# Reshaping a nanobody against a DUF6881 protein

The starting design is a nanobody that meets its target, a DUF6881 domain-containing protein from Pseudomonadota, mainly through its CDR3 loop.

Target sequence, possibly a single domain: MNFIRVNWKHDLPSEPTTIYSEVDDSGWELRKVEVFANGAMGYASKLKSAGGTGLSKEPLPSLNEIAIDPQFDPVVISPDDFERIWKTAAS

Starting nanobody: QVKLEESGGGLVQAGGSLRLSCAASGRGVSSLNFGWFRQTPGKERELVAAINWTGGSTHYADSVKGRFTISRDNAKSTVYLQMNSLKPEDTAVYYCAAKYILRASEYWGPGTQVTVSS

In CDR3, Tyr100, Ile101 and Leu102 rest against largely nonpolar target residues, while Lys99 and Arg103 form salt bridges with target glutamates. In CDR1, Arg27 and Ser31 hydrogen-bond to target loops. Numbering runs sequentially along each chain, without an antibody scheme.

All structures and binding effects here are model predictions, so experiments might show otherwise. Each variant is built on, and compared with, the current lead, initially the starting design.

## Tyr100Gln and Arg103Met

What happens when CDR3 takes Tyr100Gln and Arg103Met together?

Prediction: The variant ranks lower. Gone are the ring that lay against target Trp8, Leu12 and Glu15 and the charge that paired with target Glu15 and Glu34. No reliable pose emerges, and either swap could be responsible.

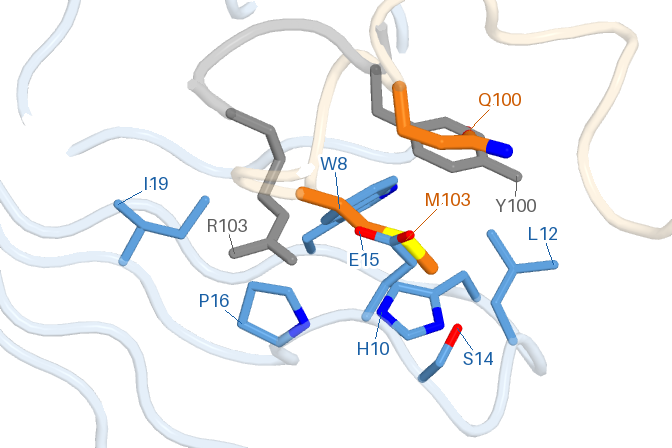
Tyr100Gln and Arg103Met overlaid on the earlier pose, with old side chains gray, new ones orange and target residues, including Trp8 and Glu15, blue. Each close-up shows one of several predicted models, with close polar atoms joined by dashes; the discussion ignores those that don't recur across predictions.

## Ile101Phe and Arg103Ser

How does CDR3 fare with Ile101Phe and Arg103Ser?

Prediction: The pair is predicted to impair binding. Phenylalanine adds bulk where isoleucine met target Phe72, and serine cannot form arginine's salt bridges. The nanobody's placement is uncertain, so the cause stays open.

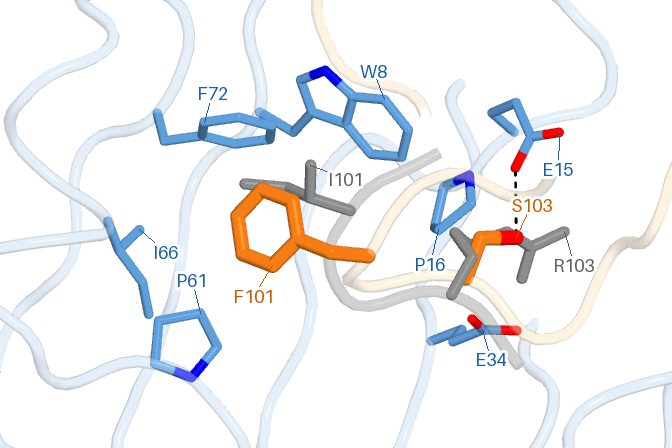
Ile101Phe and Arg103Ser with target Glu15, Glu34 and Phe72.

## Arg103Gly and Tyr107Arg

What if CDR3 carries Arg103Gly and Tyr107Arg?

Prediction: The ranking is about level, and the starting design stays. Gly103 only grazes the target, but Arg107 forms a salt bridge with target Glu15, where tyrosine had a hydrogen bond. The pose shifts, trading CDR1 contacts for new CDR3 ones, and the relocated charge may compensate.

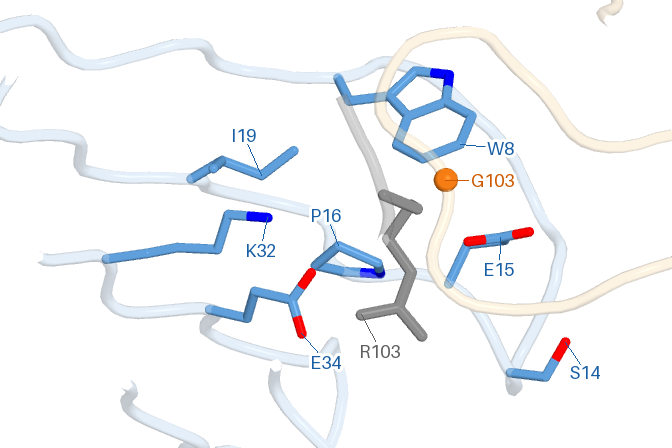
Arg103Gly with target Trp8, Glu15 and Glu34.

## Gly28Asn and Val29Leu

What do Gly28Asn and Val29Leu do in CDR1?

Prediction: This variant ranks higher and becomes the current lead. Glycine merely brushed target Leu12, whereas asparagine rests against it and hydrogen-bonds to target Gln71. Position 29 has no lasting target contact either way, making Asn28 the likelier contributor.

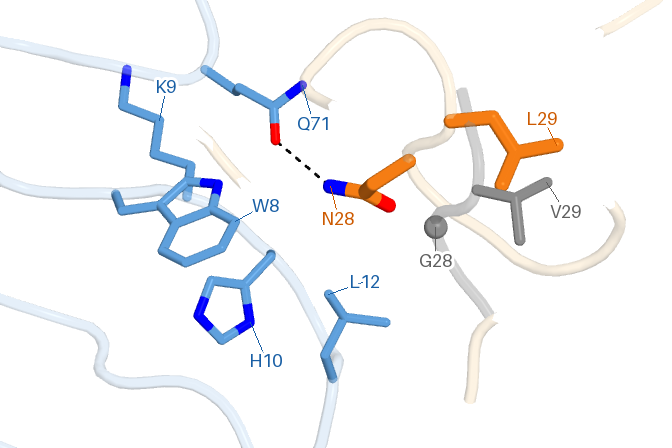
Gly28Asn and Val29Leu with target Leu12 and Gln71.

## Thr54Tyr and Tyr107Phe

What follows from Thr54Tyr in CDR2 with Tyr107Phe in CDR3?

Prediction: Together they are predicted to improve binding, and both carry forward. Tyr54 keeps threonine's contact with Ile68 on a target helix and adds a hydrogen bond to neighboring Glu65. Phe107, lacking a hydroxyl, loses its hydrogen bond to target Glu15. The helix contact may outweigh that loss.

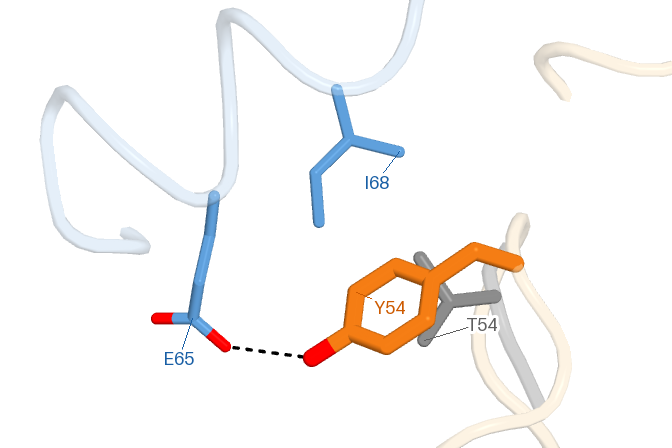
Thr54Tyr with target Glu65 and Ile68.

## Ile101Trp

How does Ile101Trp alone affect CDR3?

Prediction: It ranks lower. Tryptophan extends beyond target Phe72 to Pro61 and Ile66, but the binder's Leu102 leaves target Val6 and its Ser31 loses a hydrogen bond to target Asp69. The large ring may displace its neighbors.

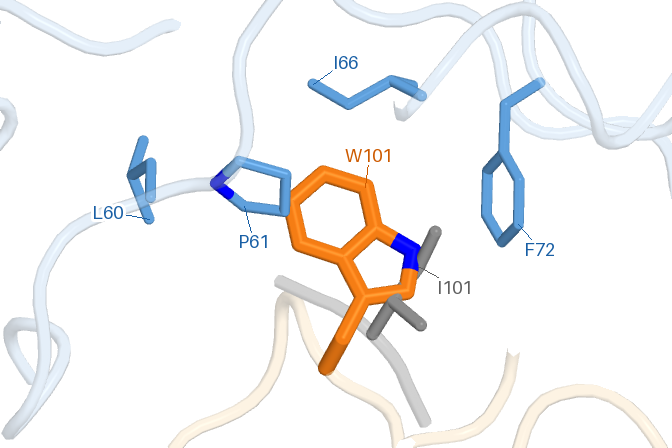
Ile101Trp with target Pro61, Ile66 and Phe72.

## Ser31Ala and Tyr100Lys

What comes of Ser31Ala in CDR1 and Tyr100Lys in CDR3?

Prediction: These swaps are predicted to impair binding. Alanine still touches target Phe72 but drops serine's hydrogen bonds to Asp69 and Gln71. Lysine gains a salt bridge with target Glu15 while giving up tyrosine's contacts with Trp8 and Leu12. Either loss could matter.

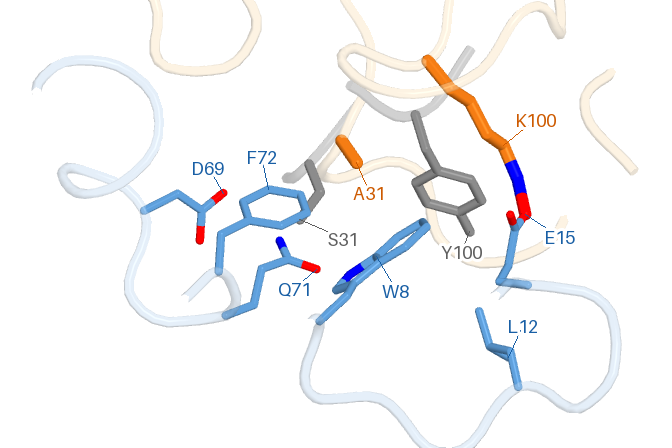
Ser31Ala and Tyr100Lys with target Trp8, Glu15 and Gln71.

## Arg103Phe

What does Arg103Phe do by itself in CDR3?

Prediction: The variant ranks far lower, with no dependable pose. Arginine lay against target Trp8 and Pro16 while pairing with Glu15 and Glu34. This acidic patch probably needs a positive partner, and this time none is supplied at position 107.

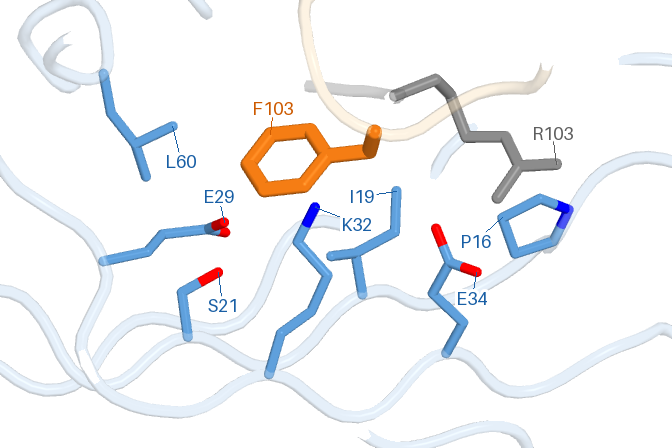
Arg103Phe with target Pro16, Lys32 and Glu34.

## Lys99Gly

How does the design respond to Lys99Gly in CDR3?

Prediction: The swap is predicted to impair binding greatly. Lysine's salt bridge with target Glu58 disappears, and glycine holds no contact in its place. Added backbone flexibility may also loosen the loop.

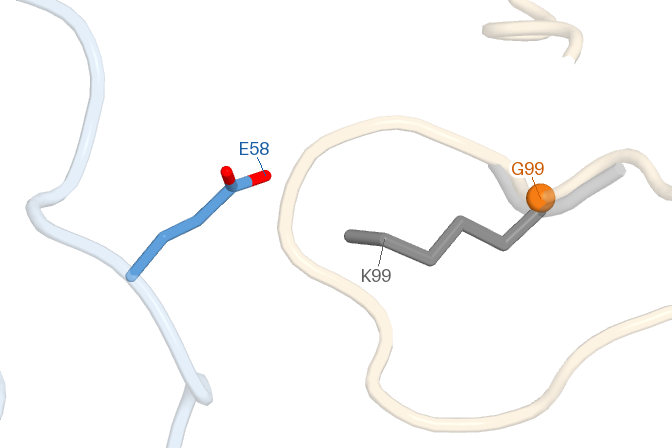
Lys99Gly with target Glu58.

## Ser30Asn and Ser31Lys

Where do Ser30Asn and Ser31Lys in CDR1 leave the design?

Prediction: It ranks lower. Asn30 loses serine's faint contact with target Asp69 and Gln71. Lys31 forms a salt bridge with that aspartate but gives up serine's hydrogen bonds and its contact with target Phe72, perhaps a poor exchange.

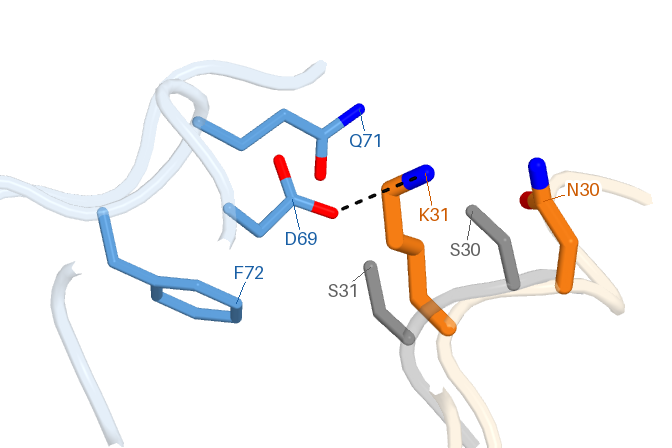
Ser30Asn and Ser31Lys with target Asp69, Gln71 and Phe72.

## Leu102Val

What is the effect of Leu102Val in CDR3?

Prediction: The variant ranks much lower. Valine keeps the backbone hydrogen bond to target Lys32 and the contact with Ile19, but exchanges Val6, Leu60, Pro61 and Ile66 for Trp8 and Phe72. Being shorter and branched near the backbone, it probably fills this hydrophobic pocket less well.

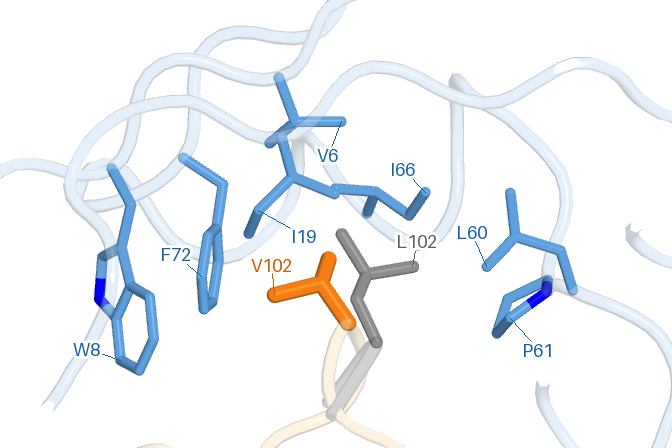
Leu102Val with target Val6, Ile19 and Ile66.

## Ser30Lys

What does Ser30Lys do in CDR1?

Prediction: The ranking is essentially unchanged, and the current lead stays. Serine only skimmed target Asp69 and Gln71, and lysine finds no stable partner, suggesting this position contributes little.

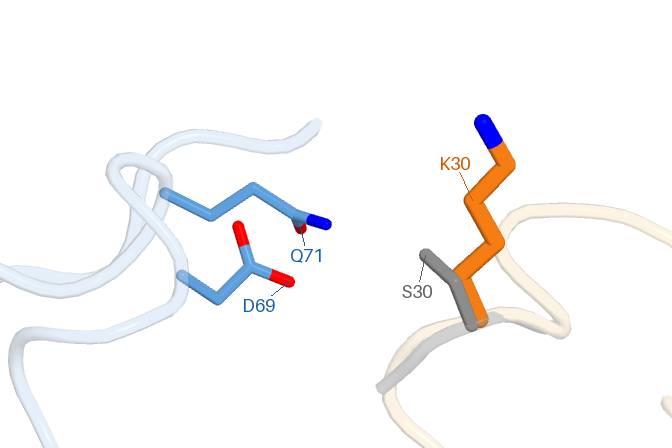
Ser30Lys with target Asp69 and Gln71.

## Ser31Asp and Ile101Trp

How does Ser31Asp in CDR1 combine with Ile101Trp in CDR3?

Prediction: The combination is predicted to impair binding severely, and its pose is unresolved. Both original residues touched target Phe72. Tryptophan was already unfavorable alone, and aspartate may be repelled by target Asp69, serine's former hydrogen-bond partner.

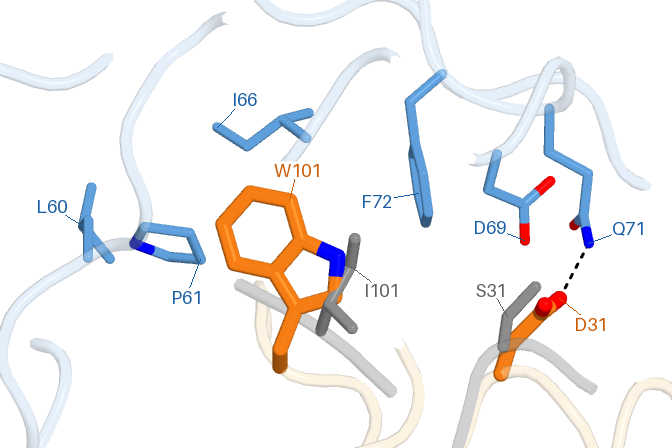
Ser31Asp and Ile101Trp with target Asp69 and Phe72.

## Asn28Gly

What happens when Asn28Gly restores the original CDR1 residue?

Prediction: The reversal ranks lower. The hydrogen bond to target Gln71 vanishes, contact with Leu12 fades, and the binder's Ser31 and Trp53 also lose contacts. With Leu29 still present, this shows that Asn28 itself helps in the model.

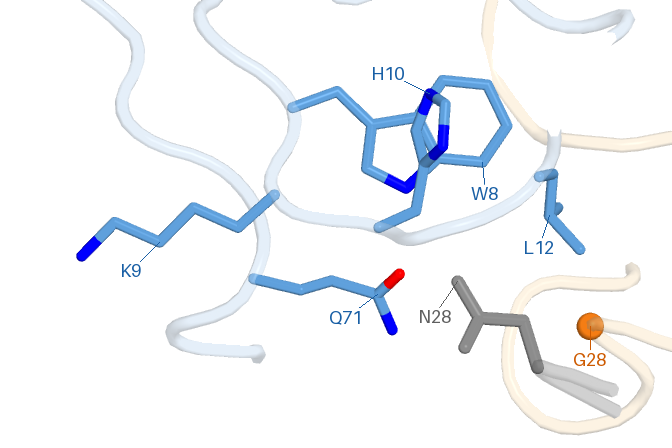
Asn28Gly with target Leu12 and Gln71.

## Ser31Val

How does CDR1 fare with Ser31Val?

Prediction: Valine is predicted to improve binding, and this variant becomes the current lead. It gives up serine's hydrogen bonds but nestles against target Asp69, Gln71 and Phe72. A compact, uncharged side chain with more bulk than alanine seems to fit here.

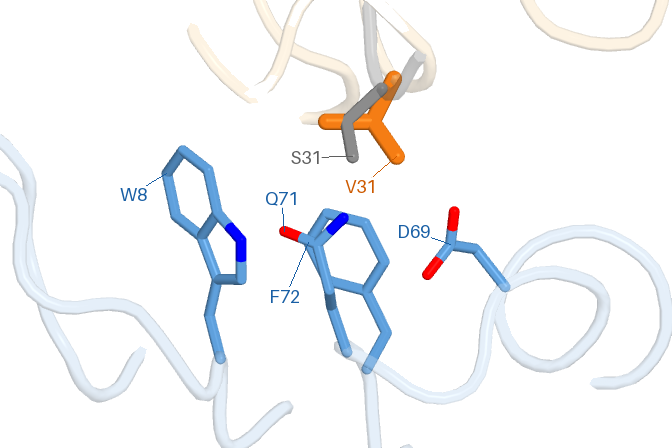
Ser31Val with target Asp69, Gln71 and Phe72.

## Tyr54Thr and Ser105Pro

What results from Tyr54Thr in CDR2 and Ser105Pro in CDR3?

Prediction: This variant ranks lower. Threonine loses tyrosine's hold on target Glu65 and Ile68. Proline, replacing a serine with no sustained contact, just brushes target Gly52 and may constrain the loop. Their effects cannot be separated.

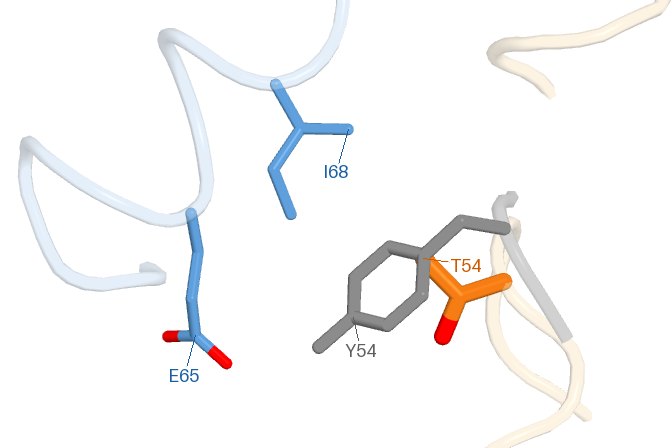
Tyr54Thr with target Glu65 and Ile68.

## The final design

The best design overall carries Gly28Asn, Val29Leu, Ser31Val, Thr54Tyr and Tyr107Phe. It ranks far higher than the start, and its predicted interface is moderately confident.

Final nanobody: QVKLEESGGGLVQAGGSLRLSCAASGRNLSVLNFGWFRQTPGKERELVAAINWYGGSTHYADSVKGRFTISRDNAKSTVYLQMNSLKPEDTAVYYCAAKYILRASEFWGPGTQVTVSS

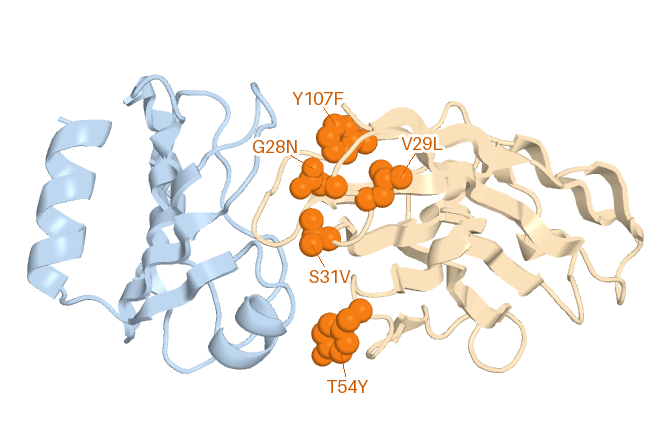
The final complex, with the target pale blue, the binder pale orange and side chains that differ from the start as orange spheres.

## What this target wants from a binder

The predictions favor a CDR3 with a hydrophobic center flanked by positive charges. Leu102 fills the pocket around target Val6, Ile19 and Ile66, and Ile101 meets target Phe72. Lys99 pairs with target Glu58, and Arg103 with Glu15 and Glu34. Tyr100 covers target Trp8 and Leu12, though it is never swapped alone.

Around this core, they favor Asn28 for a hydrogen bond to target Gln71, a compact nonpolar Val31 beside target Phe72, and probably Tyr54 against the helix bearing Glu65 and Ile68.

They argue against shortening Leu102, putting a bulky ring at 101, removing either positive charge without compensation and, less certainly, placing a charge at 31. A new salt bridge or a wider contact does not ensure a higher rank when existing contacts are lost to make it.